# Designing a minibinder for a halobacterial ferritin domain protein

The target is a ferritin domain protein from Halobacteria, possibly one domain of a longer chain.

Target sequence: MDGMSVLEATRKECETEIDRLGSEKSLIASTDAQLNRNRVLAEAAIAEMHAHNTLILWADDEDDPTAAQIFREVAATEIDHYERVIALADSAPDDPNQSPNSLHKHLRNLEETPVRIGAGLLGRPLVSLRSLLQVINFFINEGNTAAADLFRDLRSETNATLERGVELLDAVCESNDEYEQARDAAVMTINVVYEVYTTDLEALGIDPKPIC

The binder is a 94-residue minibinder.

Starting sequence: SSLSDMSDEEREARRAEIRELLEAALRRFLAERAGFSDEAIDFYVDFMEENDGFDDLVELLVGSPLDLDDEYLDSLLDNNLGFFVNFVREKFGV

Backbone model:
């Protein structure tokens, strides 16, 4: 078993959830039906700061020195993403270091190295890669080429983070059991995000399933 | 198999094929689901092209082993229906 097989198994198991999380309904859910420029930018910035804070927490607590270094490097990428997003906004979010949401509560409770990598560097980026397409589409339809291009760059860099997560699994996993722990963690992480998505849409009276 | 297993020529041919499939599906979708005129659809397709919107969707699909039949493409486009409809309504006053 290798890191690529973990990635492919995660995609296959979570195909439906990833597709739904990559819909325009995901933006409606995350903005609490206030789908506008300022709200989209604020939610994107908050997500980047949550990711930064989680990865720094892991980097400071991680026993595997290779994983700790990668967590610190990805944390630096996430805060760079935050800064680039707020540069487009009229103002920074009121509380960028707010308490963690359900996703980041889940992530910050993880302690095992393969589990952290599977959840934070595979599961989390897989959701982000699909949701960022909706952010890009939102800005294209607003005629905001600069914002669309920025989020295209962020998506490319998020894909690079996913690739680093796959490589890091191969560097740290010594058994099939550890690869399976990473896969299960990635799947669980996607399911946590999906549960929030369905709960938020149901609270708005919107069917989380596609038309069919 | 990933994009890394294809030659540069094979990857570009795949992208071109997907691009044509996406445009055909989008035109059918907007005509049948939203009831838009050919003029409104042409405007939106040109707008997508000008903003690299097809490129974003092509890159999503080019690495996929899936057959990109009409049912799959219609489902994919349905995930974006609100954006399409709202954009055309704003630009054409409908």

The site is mostly helical and mixes charged target residues (E24, R130, R152), amides (Q134, N137, N141) and nonpolar side chains (L133, F138, I140). Every structure and outcome here is a computational prediction, not a measurement. Each mutant is compared with the incumbent, the best design so far, and all changes are in the binder.

## Mutant 1

Would the binder bind better or worse after Y44T, D56W and F83L?

Result: Worse, by prediction. In the incumbent, Y44 hydrogen-bonds to target N141, D56 forms a salt bridge with R152, and F83 rests against E24, L35, N137 and F138. The changes remove a charge and shrink two aromatics. The mutant cannot be placed reliably, so its contacts are unknown.

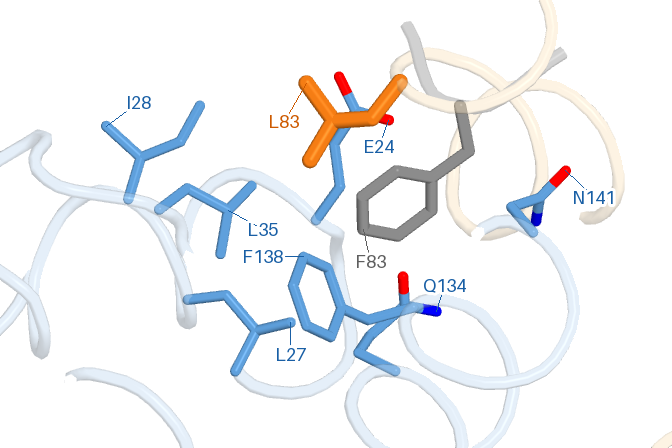
F83L overlaid on the incumbent's pose near target E24, L35 and F138, with the old side chain gray, the new one orange and target residues blue. Each close-up shows one of several predicted models, with close polar atoms joined by dashes; some don't hold up in repeat predictions, and the text doesn't count them.

## Mutant 2

What is the net effect on binding of F47I with D56Q?

Result: A predicted net loss, with no dependable model of the complex. Isoleucine replaces the ring lying against target I140, and neutral glutamine cannot form a salt bridge with R152. Either could be responsible.

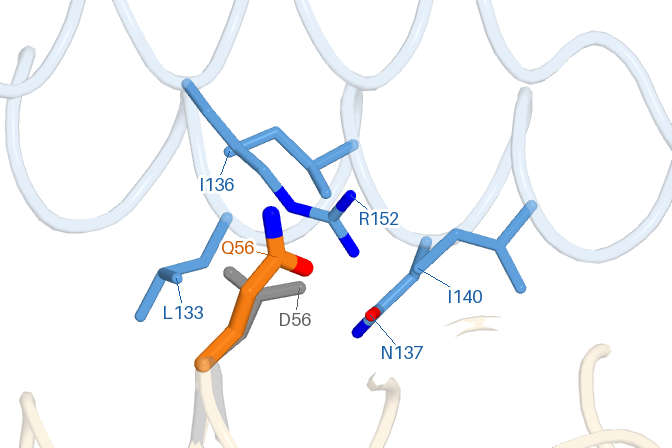
D56Q overlaid on the incumbent's pose near target L133 and R152.

## Mutant 3

If only improved binders are worth making, does D56N, N79E and F87L qualify?

Result: No; computed binding goes down, and the pose is uncertain. Asparagine keeps D56's shape without its charge. N79E puts an acid where the binder backbone pairs with target E24, and F87L removes a ring from beside N141.

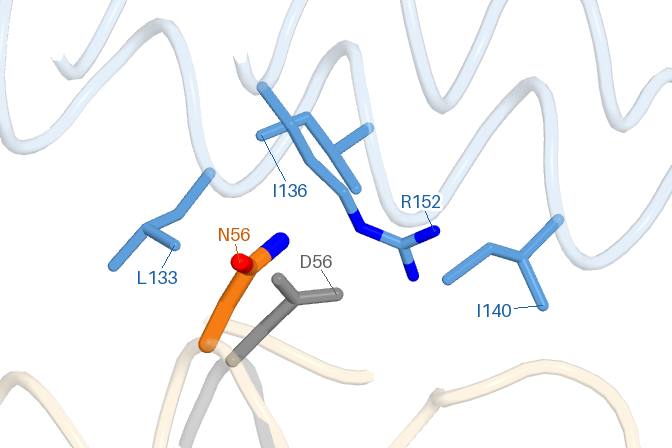
D56N overlaid on the incumbent's pose near target L133 and R152.

## Mutant 4

Is the effect of D56E, N79E and F92Y on affinity enhancing, neutral or detrimental?

Result: Detrimental, as modelled, with no trustworthy pose. Glutamate keeps the charge facing target R152 but is longer, and F92 has no stable target contact to lose. The extra length may fit poorly, or N79E may be the problem.

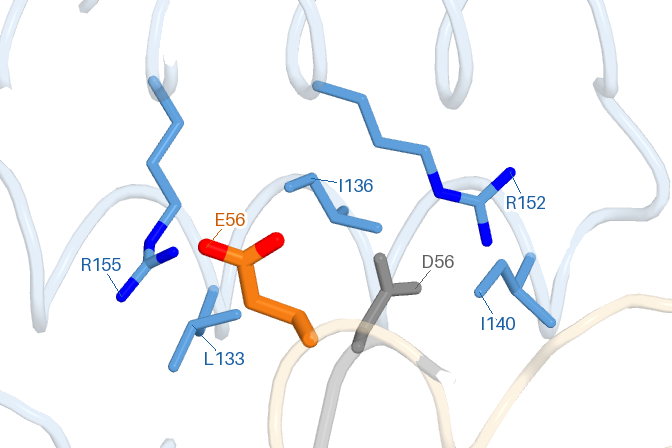
D56E overlaid on the incumbent's pose near target R152 and R155.

## Mutant 5

Does N51T with G82Q weaken or strengthen association?

Result: It is predicted to weaken it, leaving the pose unresolved. N51 lies against target I140, and N51 and G82 make backbone hydrogen bonds to R152 and E24, respectively. Adding a branch at 51 or a side chain at 82 might disturb that geometry.

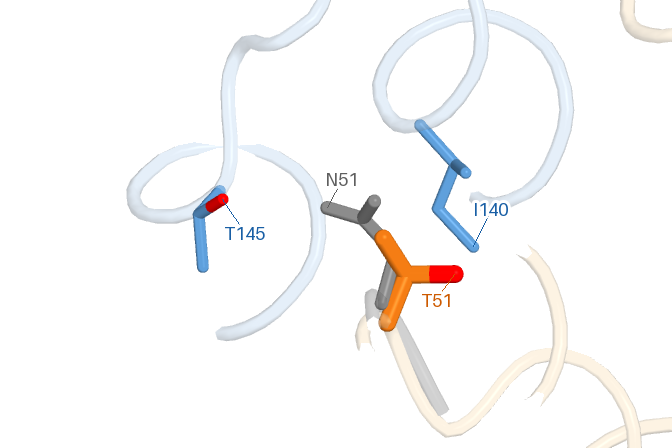
N51T near target I140 and T145.

## Mutant 6

Do D78P and N80S make this a weaker binder?

Result: Yes, a weaker one is expected, and its placement is unreliable. D78 hydrogen-bonds to the backbone of target I211, and N80 to Q134 and N137. Proline may distort the binder's fourth helix, and serine may be too short.

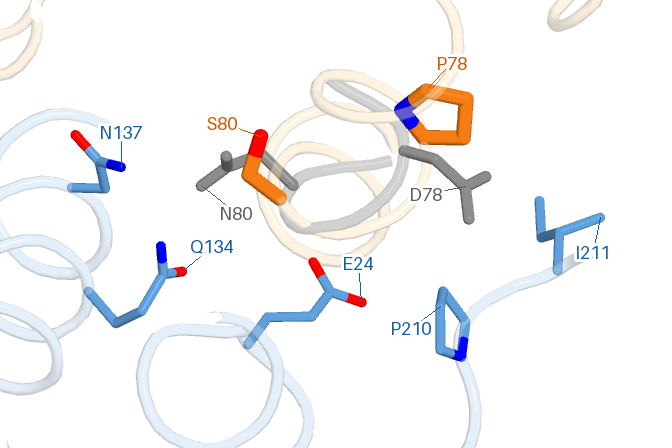
N80S and D78P overlaid on the incumbent's pose near target Q134, N137 and I211.

## Mutant 7

Is binding better or worse with D56N, L60D and L66Y?

Result: Worse, apparently; the prediction settles on no clear pose. L60 rests on target R130, while L66 only grazes E15. An acid at 60 might seem to suit arginine, but it sacrifices nonpolar surface just as position 56 loses its charge.

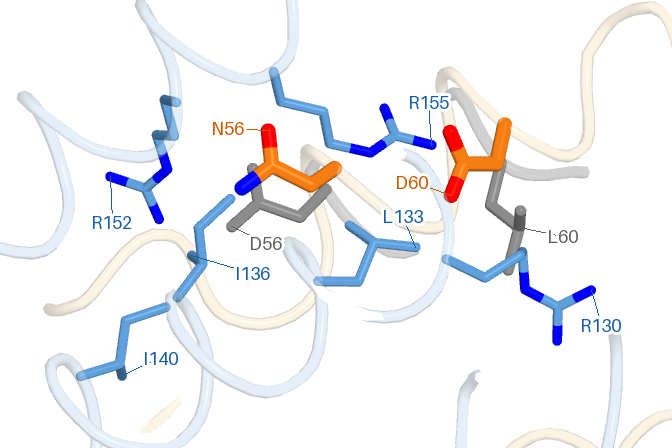
D56N and L60D overlaid on the incumbent's pose near target R130, L133 and R152.

## Mutant 8

What net effect do L60K and F83E have?

Result: A computed loss, without a credible pose. Lysine brings positive charge toward target R130, and glutamate replaces a ring nestled among L35, F138 and the acidic E24. Both changes plausibly introduce repulsion and cost packing.

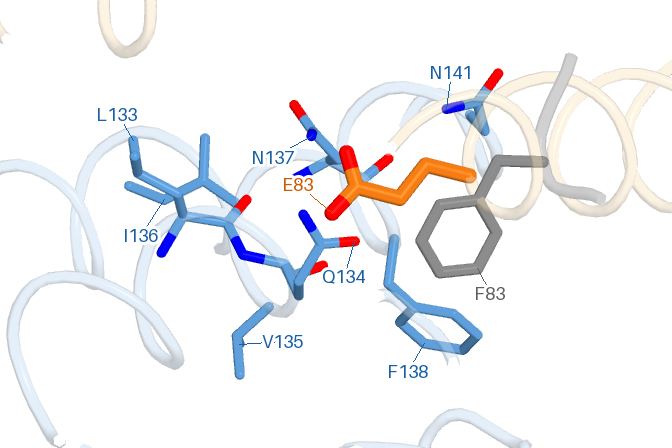
F83E overlaid on the incumbent's pose near target N137 and F138.

## Mutant 9

Does G63E, S64E and N79M qualify as an improvement?

Result: It does; predicted binding goes up, and this becomes the incumbent. Loop positions 63 and 64 previously had no lasting target contact. Now E63 forms a salt bridge with R155 and a backbone hydrogen bond to R11, while E64 pairs with R130. M79 keeps the S23 contact and E24 backbone bond and also reaches D19. Charge pairing and added packing may both help.

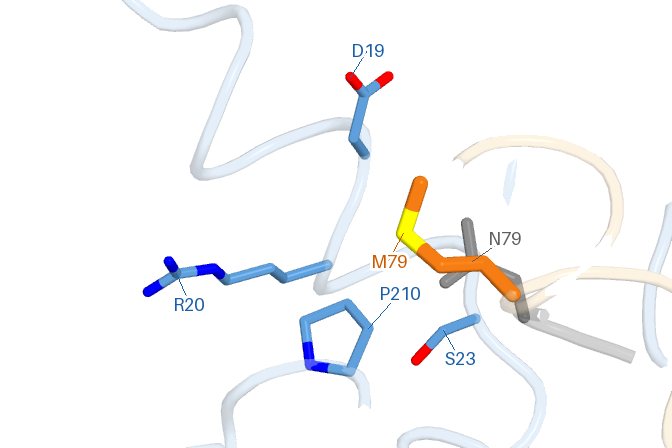
N79M near target D19, S23 and P210.

## Mutant 10

Are E63L and F87R together enhancing, neutral or detrimental?

Result: About neutral in the prediction, so neither is kept. L63 gives up the bonds to target R155 and R11. R87 hydrogen-bonds to the backbone of N141, which F87 only brushes in this incumbent. The effects may cancel, or both may be small.

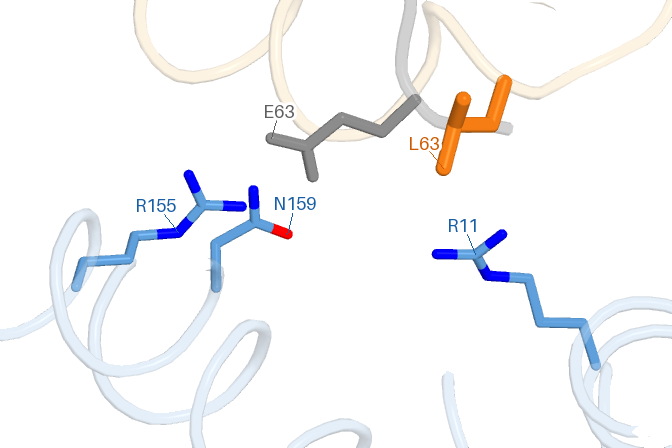
E63L near target R11 and R155.

## Mutant 11

Does G53A with L66R weaken or strengthen association?

Result: It strengthens it greatly, as modelled, and both changes carry forward. L66 merely lay against target E15; R66 keeps that contact and forms salt bridges with E15 and D19. These acids seem to outweigh the like charge of nearby R130. A53 only skims I140 and R152, but replacing glycine may steady the binder's third helix, so the credit cannot be divided.

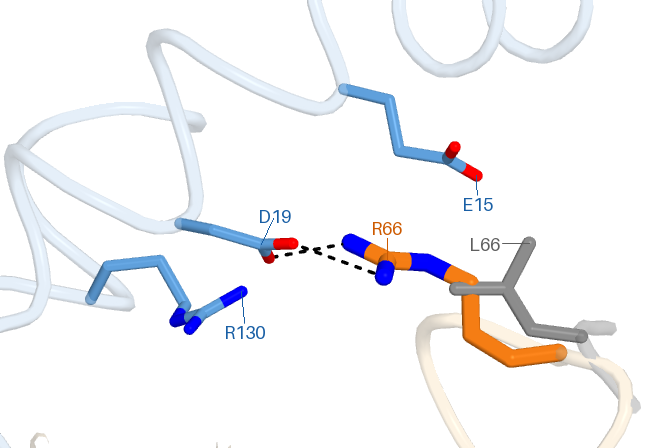
L66R near target E15, D19 and R130.

## Mutant 12

Do E63S and E64V make a weaker binder?

Result: Yes, by prediction. The salt bridges to target R155 and R130 disappear. Binder P65 settles against R11, K12 and E15, but R66 loses D19 and F83 loses its backbone bond to E24. Since mutant 10 tolerates losing E63, E64 may be the more valuable acid.

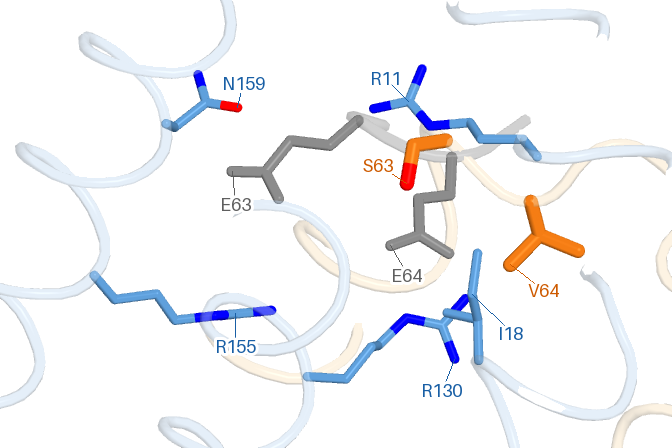
E63S and E64V near target R11, R130 and R155.

## Mutant 13

Would binding be better or worse after Y44Q, F47H and L76Q?

Result: Better, as computed; this is the new incumbent. H47 trades F47's packing on target I140 for a hydrogen bond to N141. Position 44 has no stable contact before or after, and Q76 just reaches D19 and R130. Elsewhere, binder L3 gains contact with L7, L162 and E163, while E63 loses its R155 bridge, E64 its R11 contact and M79 its S23 contact. The gain may owe as much to this shift as to the histidine.

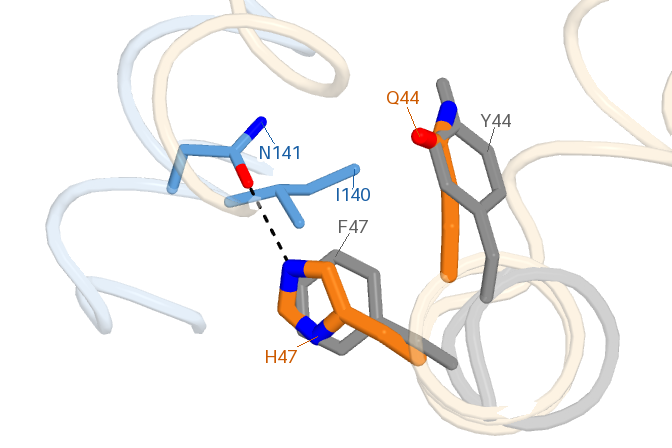
F47H and Y44Q near target I140 and N141.

## Mutant 14

What is the net effect of S1K, D78S and F84V?

Result: A large predicted loss. F84 covers target N137, I140 and N141, whereas the smaller valine misses N141. Positions 1 and 78 had only glancing contacts. Binder L3 also leaves its patch, and E64 nears the like-charged E15. Lost packing at 3 and 84 probably outweighs M79's regained contacts with S23 and E24.

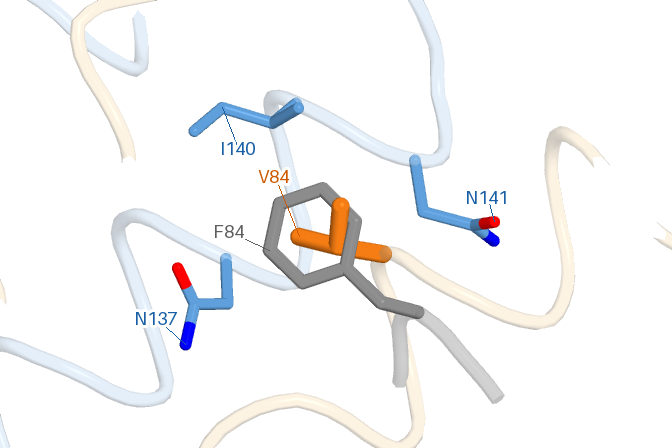
F84V near target N137, I140 and N141.

## Mutant 15

Does S2W, M79R and F84S qualify as an improvement?

Result: No; expected binding falls sharply. R79 keeps methionine's contacts with target D19 and P210 and adds a salt bridge to D19, while W2 only grazes M4. However, S84 loses nearly all of phenylalanine's packing, and binder N80 loses its backbone bond to Q134. Both mutants that shrink F84 fare badly, which implicates the ring without isolating it.

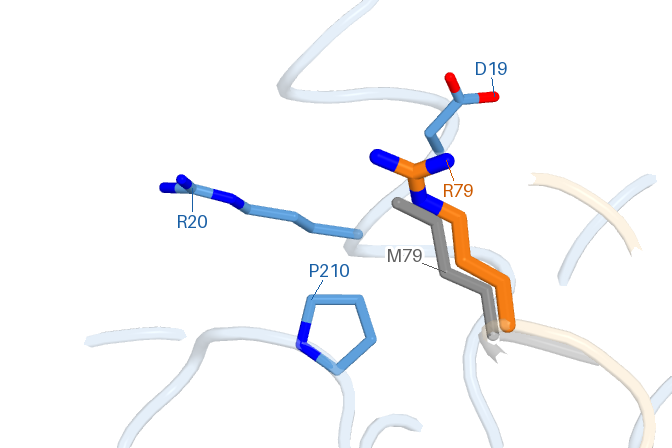
M79R near target D19, R20 and P210.

## The best design

Mutant 13 is the overall best, with a confidently modelled interface and far better predicted binding than the start. It carries Y44Q, F47H, G53A, G63E, S64E, L66R, L76Q and N79M.

Final sequence: SSLSDMSDEEREARRAEIRELLEAALRRFLAERAGFSDEAIDFQVDHMEENDAFDDLVELLVEEPRDLDDEYLDSQLDMNLGFFVNFVREKFGV

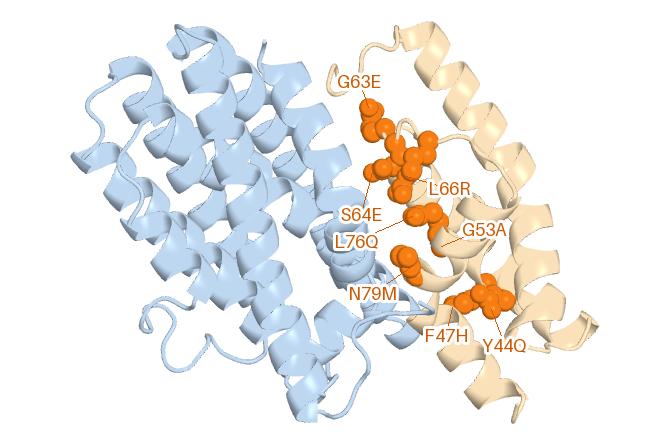
The final complex, with the target pale blue, the binder pale orange and side chains that differ from the start as orange spheres.

## What does this target want from a binder?

The predictions favor large aromatics at binder positions 83 and 84, covering target L35, F138, I140 and the neighboring amides. They also favor leucine at 3 against L7 and L162, leucine at 60 against R130 and L133, and methionine at 79 against D19 and P210.

Around this packing, the favored charges complement the target: binder D56 for R152, E64 for R130, and R66 for E15 and D19. Binder H47, N51 and N80 supply hydrogen bonds to N141, R152, Q134 and N137. Positions 63 and 87 appear more tolerant.

The predictions argue against shrinking F83 or F84, replacing D56, putting charge at 60, or removing both loop acids. Every mutant combines changes, so these preferences are inferences rather than single-residue tests.